The starting design was an antibody Fv that sat against a lysine-rich surface of an SH3 domain-containing protein from an unclassified Bacillus. All structures and outcomes described here were computed, not measured.

Target: MKKDVITKAGTINLGYSTASLGNGKYSVVMAATDTSKNRSSVTTTFVVKKVVKPKMGKVTVSRLNVRATTSTKSKVISTLKKNQSVTIVSTKGSWKKIKFGKATGYVSSKYIK

Starting design: VH: EVQLLESGGGLEQPGGSLRLSCVVSGFTRPIYGMNWVRQAPGKGLEWVAIIELGGGNKYHADSVKGRFTISRDDSKNTLFLQMNNLRAEDTAVYYCTTEVEIDEYIPMLFWGQGTLVTVSS VL: DIVMTQSPLSLPVSPGEPASISCRSTQSLLSGGYNYLDWYLQKPGQSPQLLIYLASNRASGVPDRFSGSGSGTYFTLKISRVEAEDFGVYYCVQGLKDWSTFGQGTKLEIK

This is the structural model for those sequences.
Amino acid sequence: MKKDVITKAGTINLGYSTASLGNGKYSVVMAATDTSKNRSSVTTTFVVKKVVKPKMGKVTVSRLNVRATTSTKSKVISTLKKNQSVTIVSTKGSWKKIKFGKATGYVSSKYIK
Amino acid sequence: EVQLLESGGGLEQPGGSLRLSCVVSGFTRPIYGMNWVRQAPGKGLEWVAIIELGGGNKYHADSVKGRFTISRDDSKNTLFLQMNNLRAEDTAVYYCTTEVEIDEYIPMLFWGQGTLVTVSS
Amino acid sequence: DIVMTQSPLSLPVSPGEPASISCRSTQSLLSGGYNYLDWYLQKPGQSPQLLIYLASNRASGVPDRFSGSGSGTYFTLKISRVEAEDFGVYYCVQGLKDWSTFGQGTKLEIK
């Protein structure tokens, strides 16, 4: 197409998806060069922050160790009681990462429902 | 790194309303909670409200309960404080803060620069 | 309600001297082997910044002249040699609950 196809300022809708982006700040740079080699660019920024929908879980055993990592050899940082509610942040293999008060840690998935 | 920018402060009359905003950017770690903390001129820090991850749990200080409401809009990465029925003692700089994990703990790690709210006749 | 009480409220210090600030809570902050007590510093004209978390852990970038100690209901922040950039207001904060409670603040000021 001839270079004068874009001879007026106007709105361009690119339909850009952010679904595959991780959380963070991003920049989109649009640059245009006319037939006289004049360049302009516009930069806009946006932030991707995906909503985390935490699940509540309950402890199913009388005492449940909360550990620093996903290992039964790692430090026990707290213990939980049967029926105690916790926020499930994520699942990592046979472990769940939980939040309880201002602390986080890992528990065996086997003992949270 | 996480940056926080408060806005919406200003001058208001007693009984009036203001809505504070806090825009969050630059985060690379999950944010477990967001707070409003205020500081009256020449005074210490006073915790105002928290909204926890997922928006499910909210807590407000007794001094603001029923008048202030914390909320967030995850699509815009924005924290809000709706302040109704303002009183002179609400005059303060209002900070937003984020709770970010360190070593299995979630302290108020990042703070904004604050927005001034003045309530006077 | 947890009440946090700091002492002293004002602490004049010359640069190079040590400083010690105490914090008491009306309830034990010890739970599951952790003491849920944080220290914040607010320098003049600045927002607060985390200094110490869980009673004794220095936040990233905090010099080793700062140390926190204590357990249960009584905690101490020490500065082995005060530097010019250390002046400001120090706050202890309970993190045992989902909400926070601040002490009144201790103003560290040049003598």

Residues are numbered sequentially along each chain, not by an antibody scheme. In CDR-H3, heavy E104 and I106 formed backbone hydrogen bonds with target T104 and K102. Heavy E52, E99 and E101 made salt bridges to target K99, K102 and K97, respectively. Heavy Y32 rested on target V89 and T104, and light Y34 on target I77.

## Variant 1

Heavy I31V and Y105R were combined with light K97N. Heavy Y105 had packed against target K102, while heavy I31 grazed target K49 and light K97 grazed target K102. Predicted affinity was far lower. No reliable pose emerged, so the loss could not be traced to a particular swap or contact.

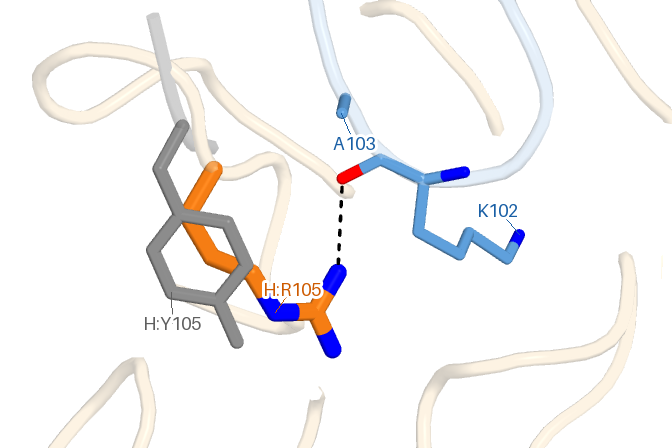
Heavy Y105R is shown with the old side chain in gray, the new one in orange, and target K102 and A103 in blue. Here and below, any dashes link polar atoms that lie close in one sampled model; only those that persist from model to model count as bonds in the text.

## Variant 2

Heavy Y32L replaced the ring lying on target V89 and T104, heavy L53Y enlarged a residue that brushed target P54, and light A59F changed a site with no steady contact. The variant ranked worse than the start.

In a shifted pose, heavy L32 met target P54, V89 and K99, and heavy Y53 also reached P54. Heavy E104, however, lost its packing against target I77 and T104, which may have outweighed those gains.

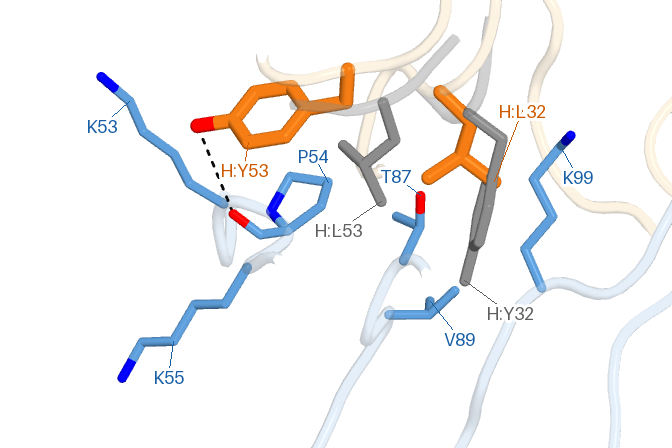
Heavy Y32L and L53Y appear near target P54, V89 and K99, with the old binder laid onto the new pose.

## Variant 3

Heavy L53A and light Y36R altered residues in glancing contact with target P54 and A103, respectively. The pair was predicted to weaken binding. Both contacts stayed marginal, but the pose moved and heavy E104 came off target I77. An added positive charge near the target's lysines may also have contributed.

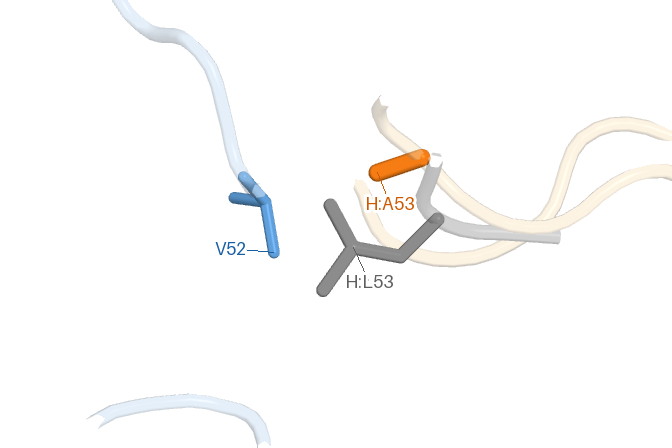
Heavy L53A is shown with target V52.

## Variant 4

Heavy Y32M exchanged the ring on target V89 and T104 for a flexible chain, and heavy E52G deleted the acid paired with target K99. Together they were computed to be highly unfavorable, and the binder could not be placed with confidence. Glycine cannot keep the salt bridge, a plausible cost that could not be separated from loss of the ring.

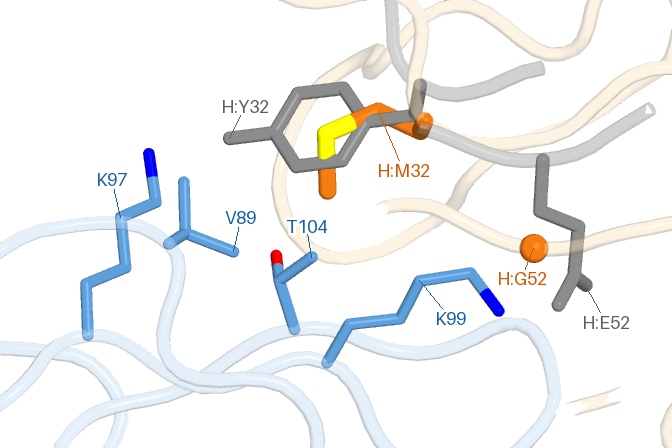
Heavy Y32M and E52G appear with target V89, K97, K99 and T104.

## Variant 5

The light chain received Y36F, A59F and K97D. Light Y36 and K97 had only skimmed target A103 and K102, respectively, and light A59 had no steady partner. Predicted affinity was essentially unchanged, and the swaps were not kept.

The pose shifted, with light F36 lying along target F100 through A103, while heavy E101 and E104 lost their packing on target T104. Gains on one side appeared to cancel losses on the other.

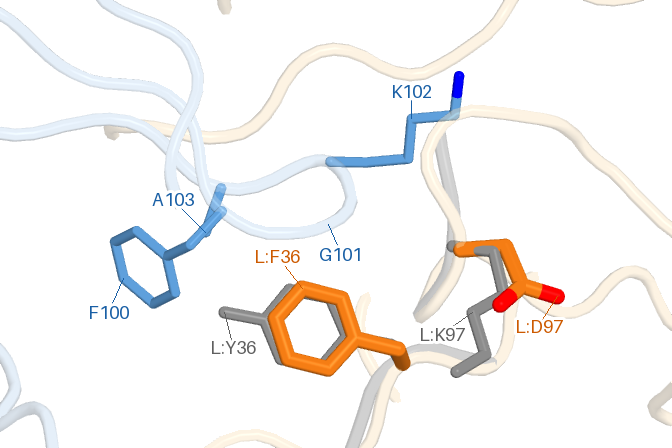
Light Y36F and K97D are shown beside target F100 through A103, with the old binder laid onto the new pose.

## Variant 6

Heavy F27A, Y32L and E101G were made together. Heavy F27 had leaned on target K49, and heavy Y32 on target V89 and T104. Heavy E101 had paired with target K97 and hydrogen-bonded to target T104. The variant ranked far worse and gave no dependable pose. Removing two rings and a salt bridge at once probably stripped away too much of the interface.

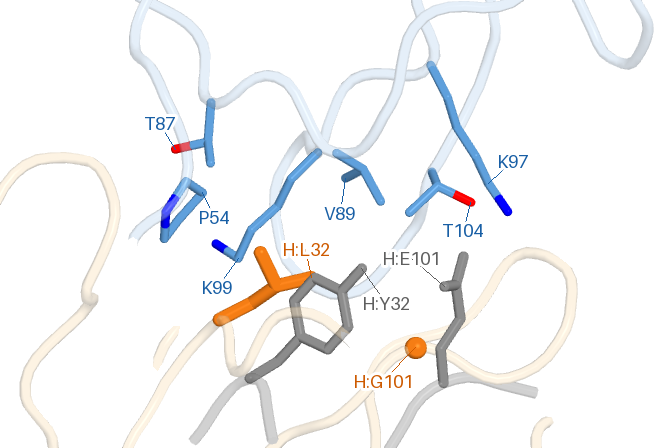
Heavy Y32L and E101G appear near target V89, K97 and T104.

## Variant 7

Heavy Y32N changed the contact with target V89 and T104, while heavy I106D replaced a side chain packed against target K99 and K102. These swaps were predicted to diminish binding sharply, leaving the pose uncertain. An acid might seem a natural partner for lysines, but their long hydrocarbon stems also offer a nonpolar surface, which isoleucine may have suited better.

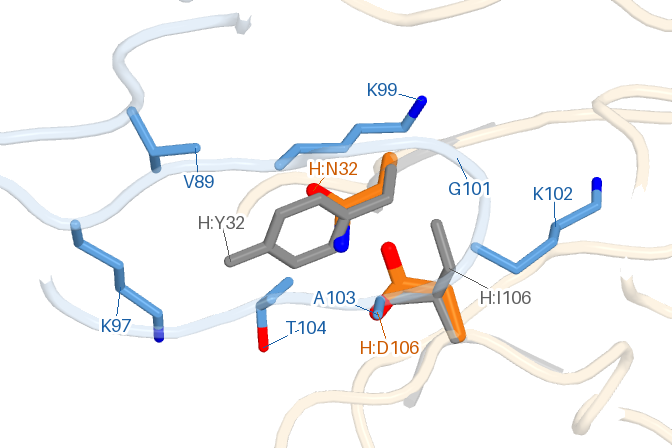
Heavy I106D and Y32N are shown near target V89, K99 and K102, with the variant laid onto the earlier design's pose.

## Variant 8

Heavy Y32S and E101L were joined by light G32E. The tyrosine had covered target V89 and T104, the glutamate had engaged target K97 and T104, and the glycine had brushed target I77 and S78. Predicted affinity fell steeply, and no trustworthy pose was found. As in variant 6, the joint loss of a ring and a salt bridge was a likely cause.

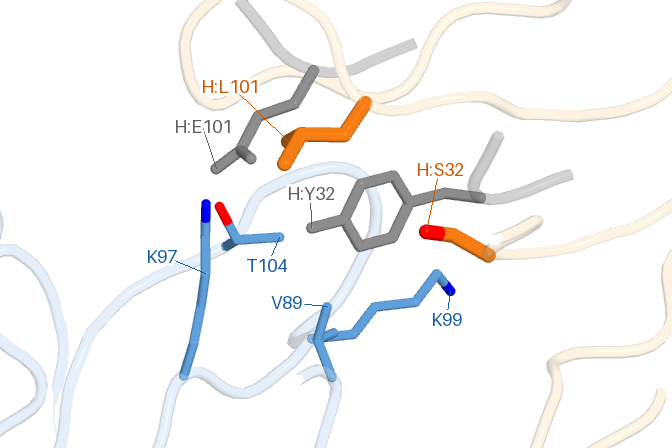
Heavy Y32S and E101L appear with target V89, K97, K99 and T104.

## Variant 9

Heavy Y32F removed the hydroxyl from the ring on target V89 and T104. Heavy E104G removed a side chain resting on target I77 and T104, and heavy Y105R replaced the ring against target K102. The combination ranked better and became the best design so far, carrying all three swaps forward.

In a shifted pose, heavy F32 nestled against target P54, T87, V89 and K99. Heavy G104 kept the backbone bond to target T104, and heavy R105 both packed against target K102 and hydrogen-bonded to its backbone. Heavy V24 and I31 gained contact with target V51, although heavy E101 let go of target T104.

Phenylalanine plausibly suited the largely nonpolar patch, and glycine may have let the loop adjust. No swap could be credited alone, and heavy Y105R had also been part of the much poorer variant 1.

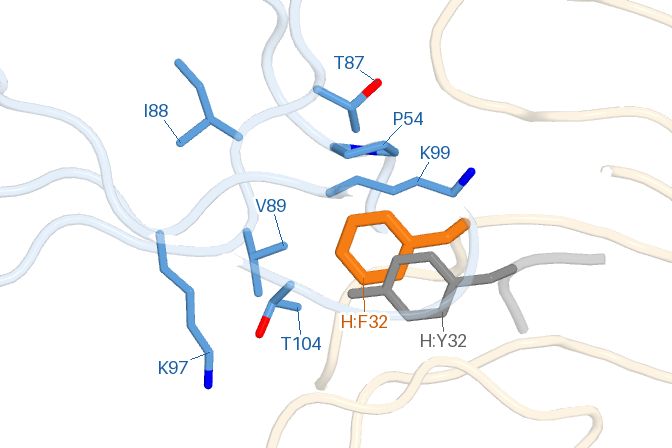
Heavy Y32F is shown among target P54, T87, V89 and K99.

## Variant 10

Heavy R105W and I106T were paired with light G32H. The arginine had bonded to target K102, the isoleucine had packed against target K99, K102 and T104, and the glycine had grazed target I77. The set was computed to be unfavorable relative to variant 9.

Heavy W105 touched target K102 and A103 but lacked arginine's hydrogen bond. Heavy T106 added a bond to the target K102 backbone yet packed only against K99. Light H32 reached target I77 and S78, but heavy E99 and light Y36 lost their packing on target K102. Looser enclosure of that lysine may explain the decline.

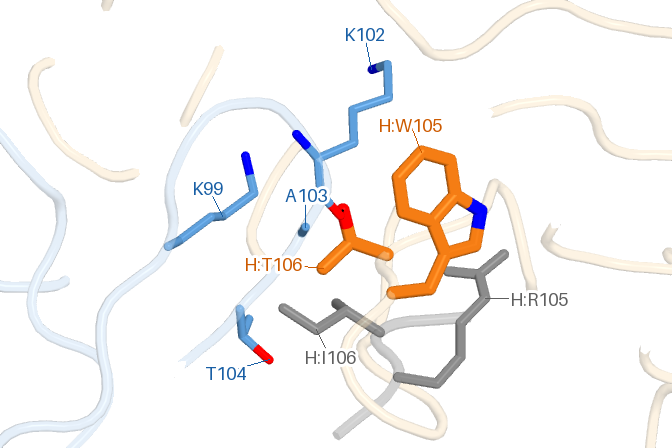
Heavy I106T and R105W appear beside target K99, K102, A103 and T104.

## Variant 11

Heavy E99Y and R105E changed two partners of target K102, one salt-bridged to its side chain and the other bonded to its backbone. They were predicted to weaken binding greatly, and the pose was unresolved. The new acid at heavy 105 apparently could not make up for the interactions removed.

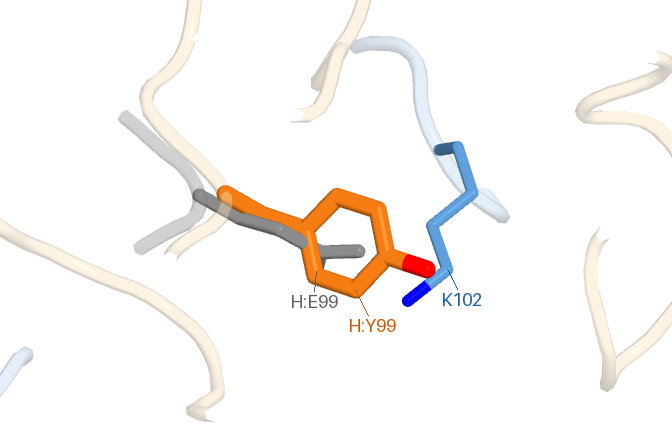
Heavy E99Y is shown with target K102, the variant laid onto the earlier design's pose.

## Variant 12

Heavy P30L replaced a proline resting on target V52, and light G95W replaced a glycine just within reach of target K102. The variant ranked far worse, with no credible pose. Proline may have helped shape CDR-H1, or tryptophan may have crowded the space around the lysine.

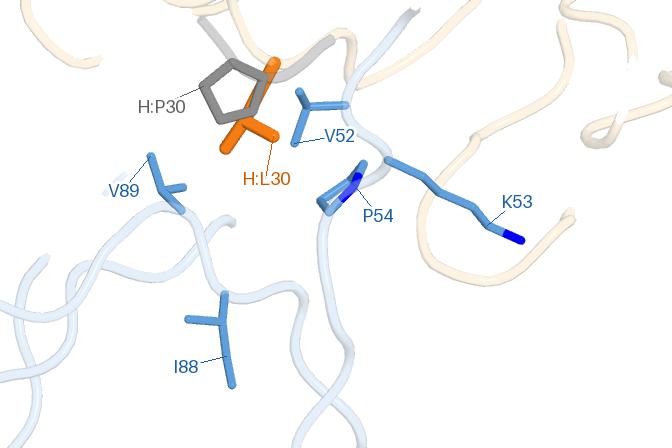
Heavy P30L appears near target V52, K53 and P54.

## Variant 13

Heavy G55N added a side chain where glycine had brushed target M56, and light Y36N removed a ring that by then lay against target K102 and A103. The pair was predicted to boost binding, and both swaps joined the best design so far.

Neither asparagine made more than light contact, heavy N55 with target M56 and T87, and light N36 with target A103. Elsewhere, light Y34 gained packing on target F100 and a hydrogen bond to the target T104 backbone. Heavy L53 met target K53, while heavy F32 left target K99. The benefit therefore seemed indirect, perhaps from neighbors settling differently.

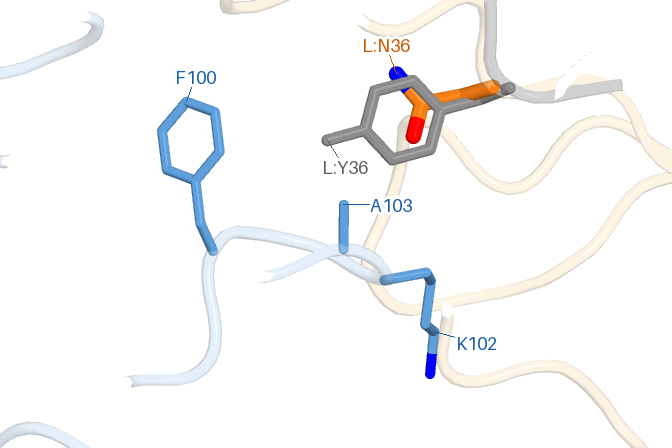
Light Y36N is shown with target F100, K102 and A103.

## Variant 14

Heavy I31E and F32Y were combined with light D98R. Heavy I31 had packed against target V51 and shared a backbone bond with target V52. Heavy F32 had covered target P54, T87 and V89, and light D98 had made a backbone hydrogen bond to target K102. Predicted affinity was far below that of variant 13.

No reliable pose was available to explain the drop. Added polarity at two nonpolar contacts and a positive charge near a lysine were both possible causes.

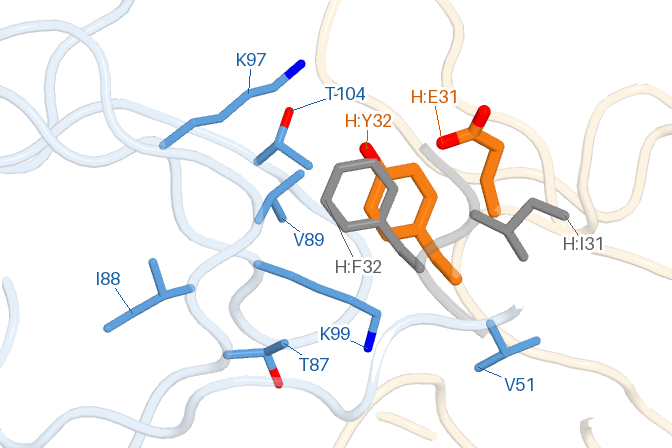
Heavy F32Y and I31E appear near target V51, T87 and V89.

## Variant 15

Heavy P30V and I106F came with light G32L. The proline had touched target V52, the isoleucine target K99 and K102, and the glycine, only faintly, target I77 and F100. The swaps were computed to be strongly unfavorable.

Each new side chain made more contact: heavy V30 added target P54, heavy F106 added target A103 and T104, and light L32 pressed on target I77. Yet heavy 106 lost its backbone bond to target K102, and light Y34 lost its hold on target F100, A103 and T104. The added bulk probably displaced more useful interactions.

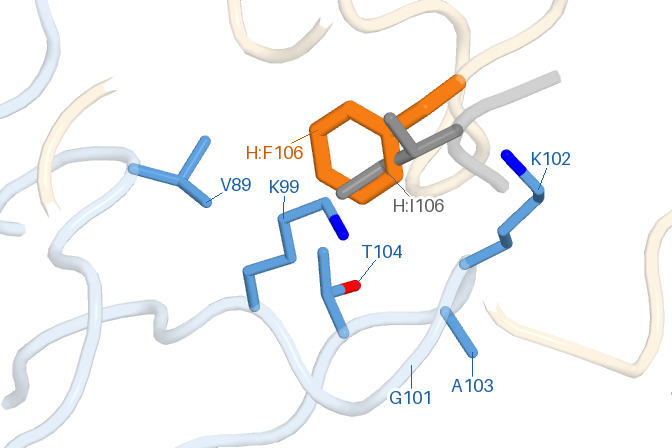
Heavy I106F is shown beside target K99, K102, A103 and T104.

## The resulting design and its lessons

Variant 13 was the best overall and ranked far better than the start. It carried heavy Y32F, G55N, E104G and Y105R with light Y36N.

Final design: VH: EVQLLESGGGLEQPGGSLRLSCVVSGFTRPIFGMNWVRQAPGKGLEWVAIIELGNGNKYHADSVKGRFTISRDDSKNTLFLQMNNLRAEDTAVYYCTTEVEIDGRIPMLFWGQGTLVTVSS VL: DIVMTQSPLSLPVSPGEPASISCRSTQSLLSGGYNNLDWYLQKPGQSPQLLIYLASNRASGVPDRFSGSGSGTYFTLKISRVEAEDFGVYYCVQGLKDWSTFGQGTKLEIK

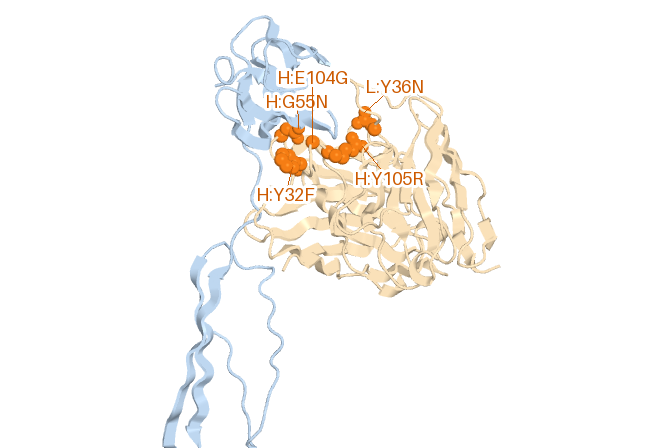
The whole final complex shows the target in pale blue and the binder in pale orange, with side chains that differ from the start as orange spheres.

The predictions favored a binder that engaged the target's backbone as well as its lysines. Heavy G104, R105 and I106, supported by light Y34, hydrogen-bonded to the backbone of target K102 and T104. Acids at heavy 52, 99 and 101 paired with target K99, K102 and K97. Nonpolar residues in CDR-H1, proline at heavy 30, isoleucine at 31 and phenylalanine at 32, covered target V51, V52, P54, T87 and V89, with the heavy framework extending the contact through V24, D74, K76 and N77.

Because every variant combined swaps, preferences at single positions remained inferences. Within that limit, the predictions favored keeping the three acids, an aromatic ring at heavy 32, isoleucine at heavy 106 and glycine at light 32 and 95. They argued against polar replacements on the nonpolar patch, and against bulk that gained contact at the expense of backbone hydrogen bonds.